# Nanobody mutations against a Flavobacterium DUF547 protein

The target is a DUF547 domain-containing protein from Flavobacterium, possibly just one domain of it. The site is a set of helices and adjoining loops that mixes aromatic and aliphatic side chains with charged ones.

Target sequence: MKNYPLELSEQLLQYVKTGKDTKELRRELFYVRANKLCGYLSNDELKQQFWINIYNAYLHLLKTESQINKSTFDVKRIKIGYNRISLNDIEFRILKKKGLKNYWGIANYFDSPFIKKLSLQNSDQSIISQLDKYGI

Starting nanobody (VHH): QVQLQESGGGLVQAGGSLRLSCAASGTDLDLAGSGWYRQAPGKEREFVATISYKGSTYYADSVKGRFTISRDNAKNTVYLQMNSLKPEDTAVYYCAVAPLGELGKIYWGQGTQVTVSS

Backbone model:
């Protein structure tokens, strides 16, 4: 069965890499309801694939708009599931950077219901560190 | 290519002070989290202090009030001021840098030895 949100995320990343207009894909991602999104992203592997695609796509989009500064990573420009989140929300709250424990300045105490629902469930593993191993 | 060059380690008597420096190239520390970790012989590497990309600082309980982390963006350098040093602070101190936009990536320095004699 097709994983509609995962396919959208893959298409978004491909469009930014090739310079195609992303407006309709971003609109579709915004209108996927959070409960349905959670249903499609039913395990940590699917969540990781989806969120890494979203992160890389939006980083590319924001880089092409203007020079990157601190606000680029904190501004809530990512519209998904009727929610607004930032690049730092994805990296430090949803994907839960491990190995150095969240010392880079993001507290997990007040994660929104959207973030809690769609974050990785297994906090004992650094899935991002595993991707660094294969992504270099 | 990101490179981290640590300096400022050495031998000091208990109660003394040292300032460690970590000069970074290939990445902008204004757009990165930075930190100091240490490893004593036979022990695991442990957290000492970090400074976030926004400038917020965090410390291990064992060094609070004695150590201060800071960053000079013009020199692209992060510092660890170590005061009231104790023999227990003896370790190799490592600089770590986690750039924004490099999802999950952490760069490590080669380390600088700090030895505190009684």
């Amino acid at each position: 069965m097709k994983n509609y949100p995962l396919e959208l995320s893959e298409q978004l990343l491909q469009y930014v890499k090739t310079g195609k207009d992303t407006k309709e894909l971003r609109r579709e991602l915004f209108y996927v309801r959070a409960n349905k999104l959670c249903g499609y992203l039913s395990n940590d592997e699917l969540k990781q694939q989806f969120w890494i695609n979203i992160y890389n796509a939006y980083l590319h989009l924001l880089k092409t708009e203007s020079q990157i500064n601190k606000s680029t990573f904190d501004v809530k420009r990512i519209k998904i599931g009727y929610n607004r989140i930032s690049l730092n929300d994805i990296e430090f709250r949803i994907l839960k950077k491990k190995g150095l424990k969240n010392y880079w300045g993001i507290a997990n105490y007040f994660d929104s219901p959207f973030i809690k629902k769609l974050s990785l469930q297994n906090s004992d593993q650094s899935i991002i560190s595993q991707l660094d191993k294969y992504g270099i | 290519q990101v490179q981290l060059q640590e300096s400022g380690g050495g031998l000091v008597q208990a109660g003394g002070s040292l300032r460690l420096s970590c000069a970074a190239s290939g990445t902008d520390l204004d757009l990165a989290g930075s930190g100091w970790y240490r490893q004593a012989p036979g022990k695991e590497r442990e957290f000492v202090a970090t400074i976030s990309y926004k400038g917020s600082t965090y410390y291990a309980d064992s060094v609070k009030g004695r150590f201060t982390i800071s960053r000079d963006n013009a020199k692209n350098t992060v510092y660890l001021q170590m005061n009231s040093l104790k023999p227990e602070d003896t370790a190799v101190y490592y600089c770590a840098v986690a750039p924004l936009g490099e999802l999950g990536k952490i760069y490590w320095g080669q380390g600088t030895q700090v030895t505190v004699s009684s």

The structures and binding changes described here all come from computation, not experiment. Numbering runs sequentially along each chain and follows no antibody scheme.

At the start, the nanobody's CDR1 lies against target N69 and K70, CDR2 reaches D74, N88 and G105, and CDR3 meets a largely hydrophobic helical surface. Each mutant is built on and compared with the reference, the best design so far.

## D30Y+L31P

This CDR1 mutant is predicted to bind worse. In the reference, binder D30 forms a salt bridge with target K70, while L31 packs against target N69 and K70. Tyrosine removes the charge and proline constrains the backbone, so either could be responsible. The mutant has no reliable pose from which to read new contacts.

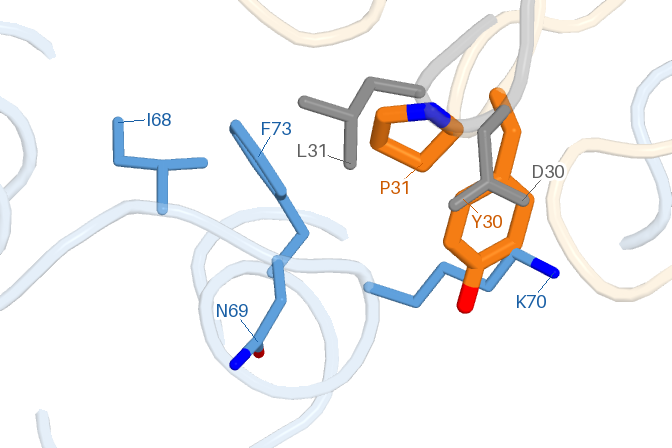
D30Y+L31P overlaid on the reference pose near target N69 and K70, with old side chains gray, new ones orange and target residues blue. Only one of the repeated predictions is pictured each time, with dashes for its possible hydrogen bonds; the discussion ignores those that don't recur across predictions.

## S34M+Y58N

Predicted binding is reduced. Binder S34 in CDR1 has no steady contact, whereas Y58 in CDR2 rests on target G105. Asparagine may be too short to replace that ring, or methionine may crowd its surroundings; the placement is too uncertain to tell.

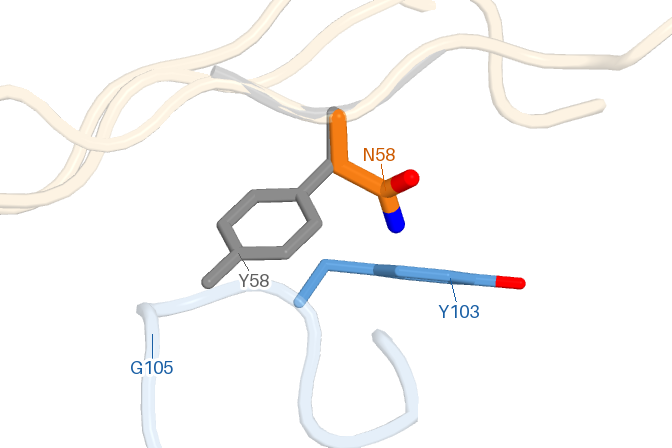
Y58N on the reference pose, beside target Y103 and G105.

## Y53N+L103E

The pair comes out behind in the prediction, without a dependable pose. Binder Y53 in CDR2 hydrogen-bonds to target K70 and N88, and L103 in CDR3 nestles among target I52, Y55, E91 and L95. Glutamate would bring a charge into mostly greasy surroundings, next to another acid, while asparagine shortens the reach of position 53.

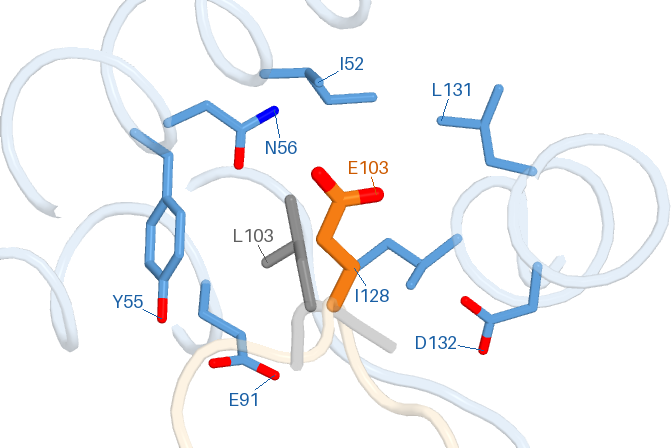
L103E overlaid among target I52, Y55 and E91.

## L100I+I106L

These CDR3 swaps are predicted to destabilize the complex. Binder L100 lies against target F73 and F92, and binder I106 has no consistent partner. Both mutations keep the hydrophobicity and move only a branch point, so shape may matter, though no trustworthy pose confirms it.

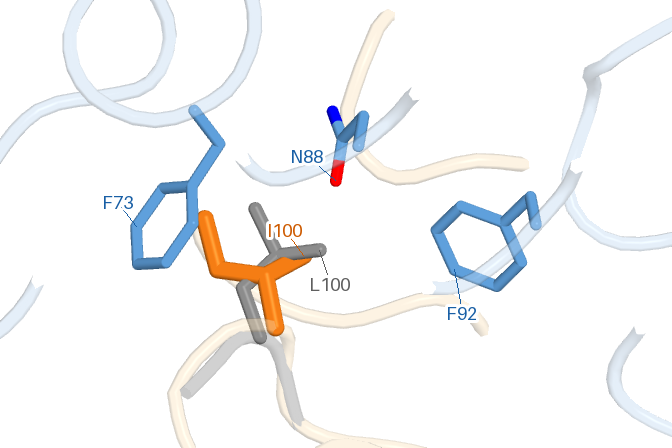
L100I on the reference pose, with target F73, N88 and F92.

## S52N+A98K

This mutant is predicted to bind far better. Neither original side chain has a steady contact. Now binder N52 in CDR2 hydrogen-bonds to the backbone of target G105, and K98 in CDR3 forms a salt bridge with target E91 while packing against target W104.

Lysine suits this spot because its hydrocarbon stem can lie along a ring while its amine reaches the acid. Binder T50 and A96 also pick up target W104, although L100 loses target F92. The gain plausibly comes from putting idle positions to work, but cannot be divided between them. Both mutations enter the reference.

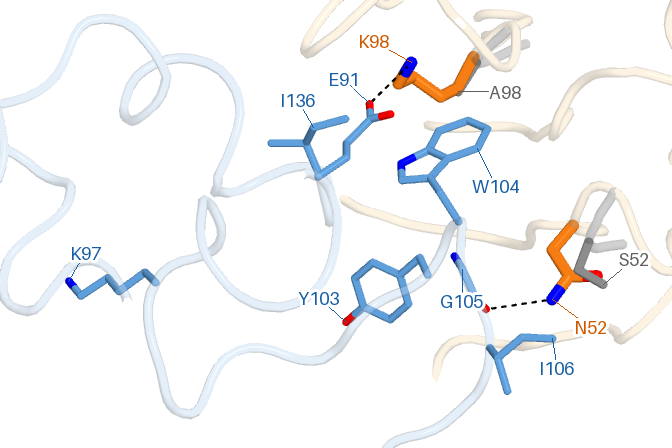
S52N+A98K with target E91, W104 and G105.

## L31M+K98R+L100M

Predicted binding drops sharply, and no clear pose emerges. The methionines replace binder leucines that pack on target N69 and K70 (L31) and F73 (L100). Arginine keeps the charge at 98, but its broad, flat tip may fit less well between target E91 and W104. Any of these could be the cause.

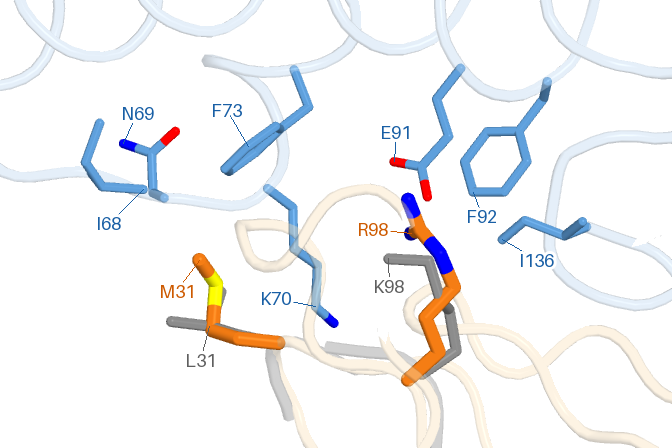
K98R and L31M overlaid near target N69, K70 and E91.

## N52S+K54R

This CDR2 mutant comes out far behind in the prediction. It gives up the asparagine that bonds to target G105 and alters binder K54, the salt-bridge partner of target D74. Arginine could in principle still pair with the acid, but the pose is too doubtful to show whether it does.

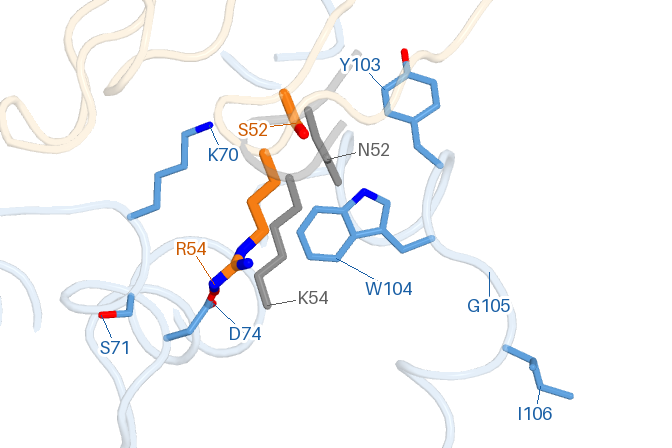
N52S+K54R near target D74 and G105.

## D30W+L31T

The mutant is predicted to bind much worse and cannot be placed with confidence. Tryptophan removes the binder's charge pairing with target K70, and threonine offers target N69 and K70 less hydrocarbon than leucine does. As with D30Y+L31P, both CDR1 contacts change at once.

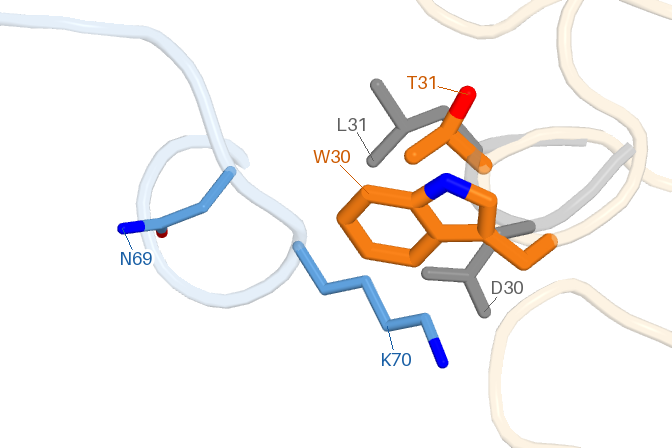
D30W+L31T on the reference pose, next to target N69 and K70.

## N52S+K54G

Predicted binding is again greatly reduced, with no settled pose. Glycine leaves nothing at binder position 54 to pair with target D74, and serine may fall short of target G105. Sharing N52S with the K54R mutant hints that the asparagine matters, but both mutants also lose the lysine.

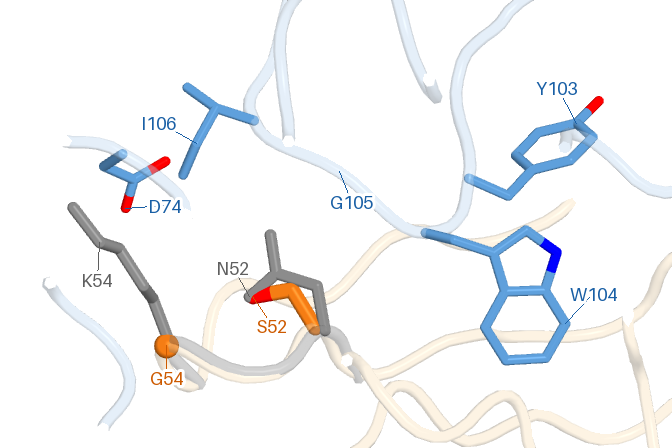
N52S+K54G overlaid beside target D74 and G105.

## S34W+L103F+G104I

Together these are predicted to destabilize the complex severely. In the reference, binder S34 only grazes target W104, L103 fills the patch around target Y55 and L95, and the backbone of binder G104 hydrogen-bonds to target E91. Every replacement is bulkier, so crowding is a reasonable guess, though the new contacts are unresolved.

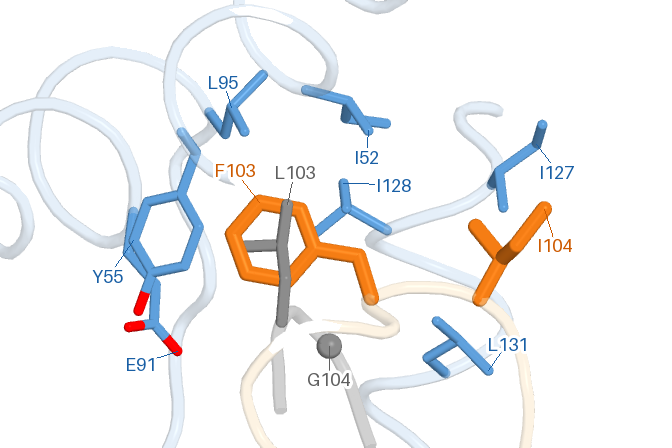
L103F and G104I among target I52, Y55, E91 and L95.

## G33Q+Y53M+Y58R

This combination is predicted to bind far worse and lacks a credible pose. Binder Y53 here packs on target K70, D74 and I106, with hydrogen bonds that include D74 and N88; methionine has neither its ring nor its hydroxyl. Glutamine adds bulk where binder G33 skims target W104, and arginine replaces Y58, which bonds to the target G105 backbone. Their separate effects are unknown.

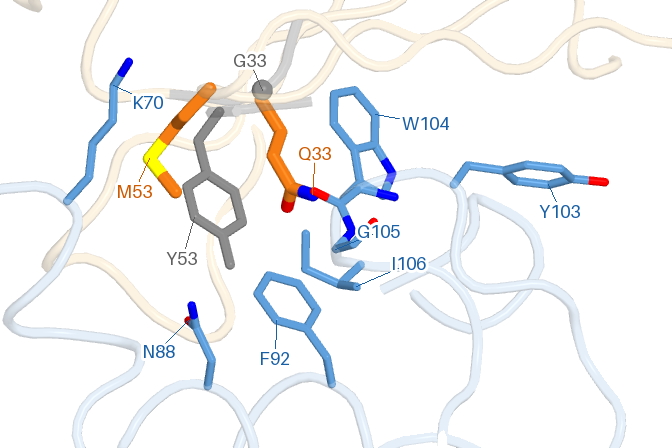
Y53M and G33Q on the reference pose, near target K70, N88 and W104.

## N52F+L103P

The prediction puts this mutant well behind, with its position unresolved. A phenylalanine side chain cannot reproduce the hydrogen bond from binder N52 to target G105. Proline at 103 would probably reshape CDR3 and cover less of target I52, Y55 and L95.

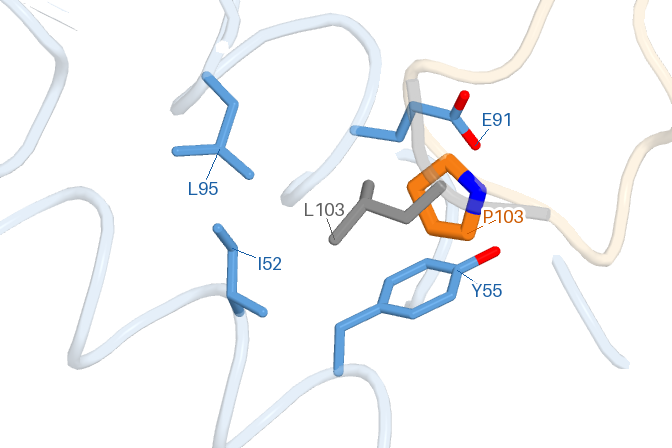
L103P overlaid against target I52, Y55, E91 and L95.

## G35F+S56R+Y58R

Predicted binding is improved. Binder G35 in CDR1 hardly reaches target W104, but F35 packs against both W104 and I136, apparently filling spare room with a hydrophobic ring. In CDR2, R58 trades the tyrosine's bond to target G105 for packing on target Y103, a good partner for arginine's flat guanidinium. R56, like the serine before it, has no stable contact.

The surroundings shift too. Binder Y53 and L100 gain target W104, and binder I106 gains target I136, while binder T50 and A96 lose W104 and T50 loses a bond to the target Y103 backbone. No mutation is tested alone, but Y58R is evidently tolerable in this company. All three are carried forward.

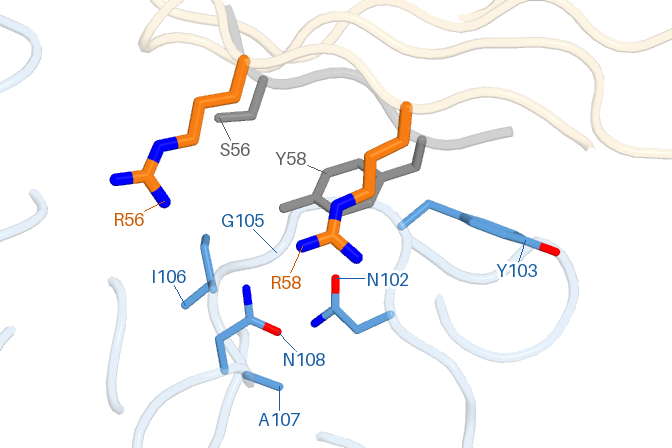
Y58R and S56R beside target N102, Y103 and G105.

## L31E+Y53F+G104N

Against the updated reference, this mutant is predicted to bind much worse. Phenylalanine keeps the ring of binder Y53 but drops the hydroxyl that can bond to target D74 and N88. Glutamate replaces the leucine lying on target N69 and K70, and asparagine may disturb the binder G104 backbone at target E91. Without a firm pose, these remain possibilities.

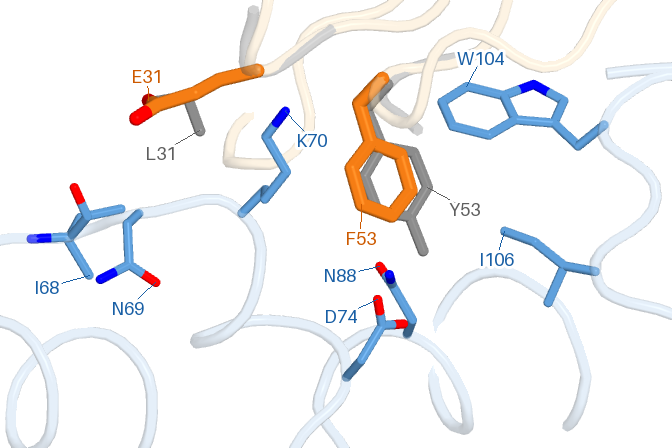
Y53F and L31E overlaid near target K70, D74 and N88.

## N52V+I106M

Predicted binding falls steeply, and the docking is uncertain. Binder N52 now packs on target W104 and bonds to its backbone, a bond valine's side chain cannot make. Binder I106 sits against target L131 and I136, where a more flexible methionine may fit less snugly.

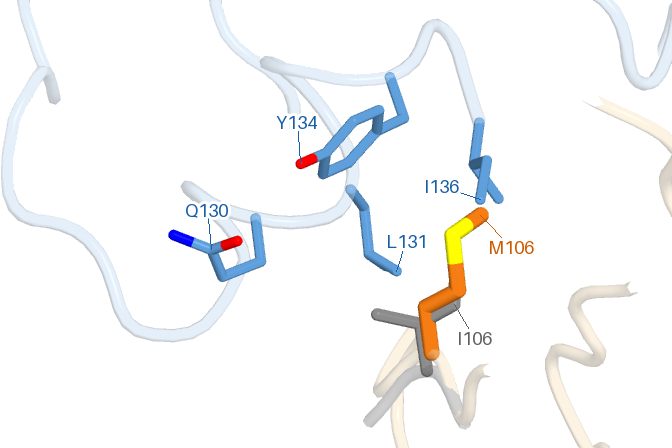
I106M on the reference pose, with target L131, Y134 and I136.

## L31V+A32D

These CDR1 mutations are predicted to destabilize the complex strongly, leaving no convincing pose. Valine shortens the side chain resting on target N69 and K70. Aspartate introduces a charge where binder A32 brushes target W104, and shielding that charge from water could be costly.

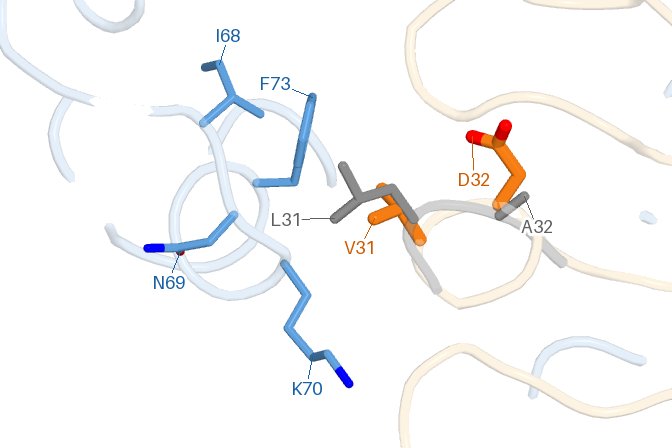
L31V+A32D overlaid near target N69, K70 and F73.

## N52L+R58N+G104P

The mutant comes out far behind in the prediction. Leucine lacks the amide of binder N52, which bonds to target W104, and asparagine offers target Y103 less surface than R58. Proline has no backbone NH, so it probably cannot preserve the bond from binder G104 to target E91. The resulting arrangement is undetermined.

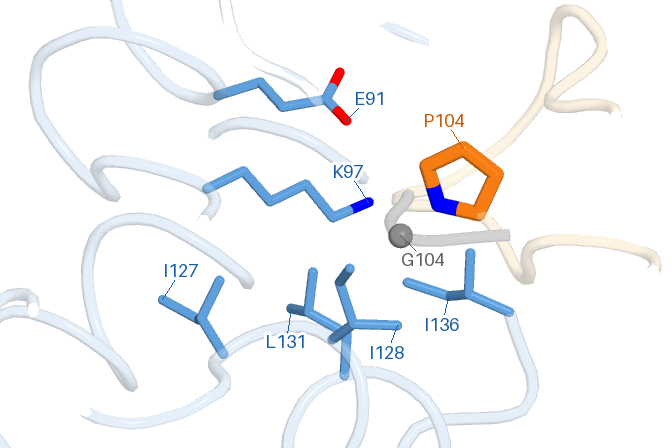
G104P with target E91, I128 and L131.

## F35I+Y53L

This pair is predicted to bind far worse, with no reliable placement. Both of the binder's rings pack on target W104, with F35 also reaching target I136 and Y53 bonding to target D74 and N88. Aliphatic replacements keep hydrophobic character but lose the flat faces and the hydroxyl, which may explain the drop.

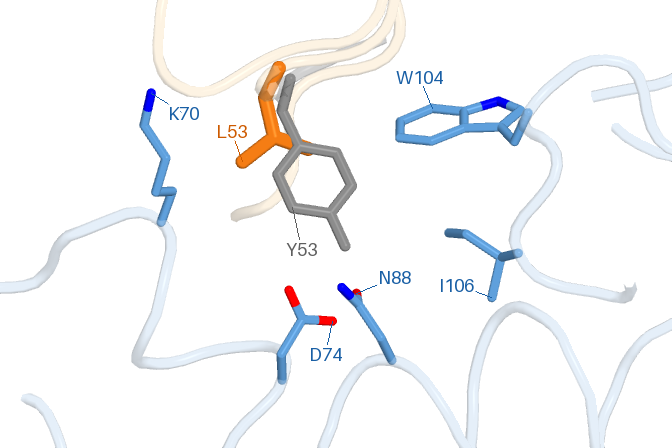
Y53L on the reference pose, among target K70, D74, N88 and W104.

## The final design

The best design carries G35F+S52N+S56R+Y58R+A98K. It is predicted to bind far better than the start, with moderate confidence in the modelled interface.

Final sequence: QVQLQESGGGLVQAGGSLRLSCAASGTDLDLAGSFWYRQAPGKEREFVATINYKGRTRYADSVKGRFTISRDNAKNTVYLQMNSLKPEDTAVYYCAVKPLGELGKIYWGQGTQVTVSS

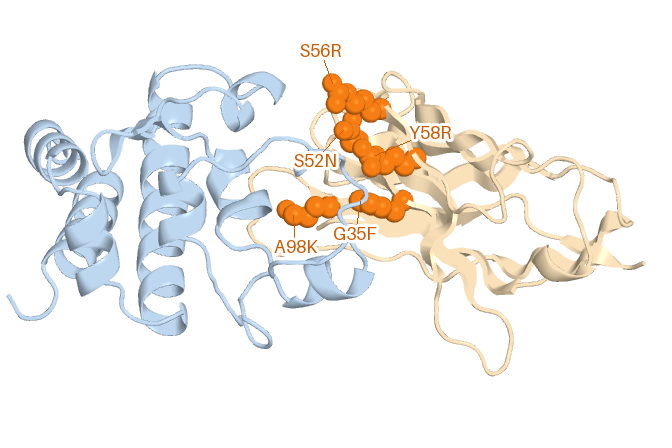
The final complex, with the target pale blue, the binder pale orange and side chains that differ from the start as orange spheres.

## What this target wants from a binder

The predictions favor surrounding target W104, here with binder F35, N52, Y53, K98 and L100. That means aromatic rings at 35 and 53, the latter with a hydroxyl for target D74 and N88, and a small amide at 52 for the loop backbone. They also favor complementary charges: binder D30 for target K70, K54 for target D74 and K98 for target E91.

Aliphatic side chains carry much of the rest: binder L31 on target N69 and K70, L100 on target F73 and F92, L103 in the patch around target Y55, and I106 on target L131 and I136. Binder G101 and G104 supply backbone bonds to target Y55 and E91. Binder R58 and framework F47 cover target Y103, while framework Y37 and W108 meet target Y134.

The predicted gains come in mutants that build out from small residues with little or no contact, although added bulk at 33 or 34 appears only in mutants that fall behind. The predictions argue against removing the salt bridges, stripping the ring or hydroxyl from 53, putting charge or proline at 103, enlarging 104, or assuming that a conservative swap is harmless. Since every mutant combines mutations, these preferences for individual positions remain inferences.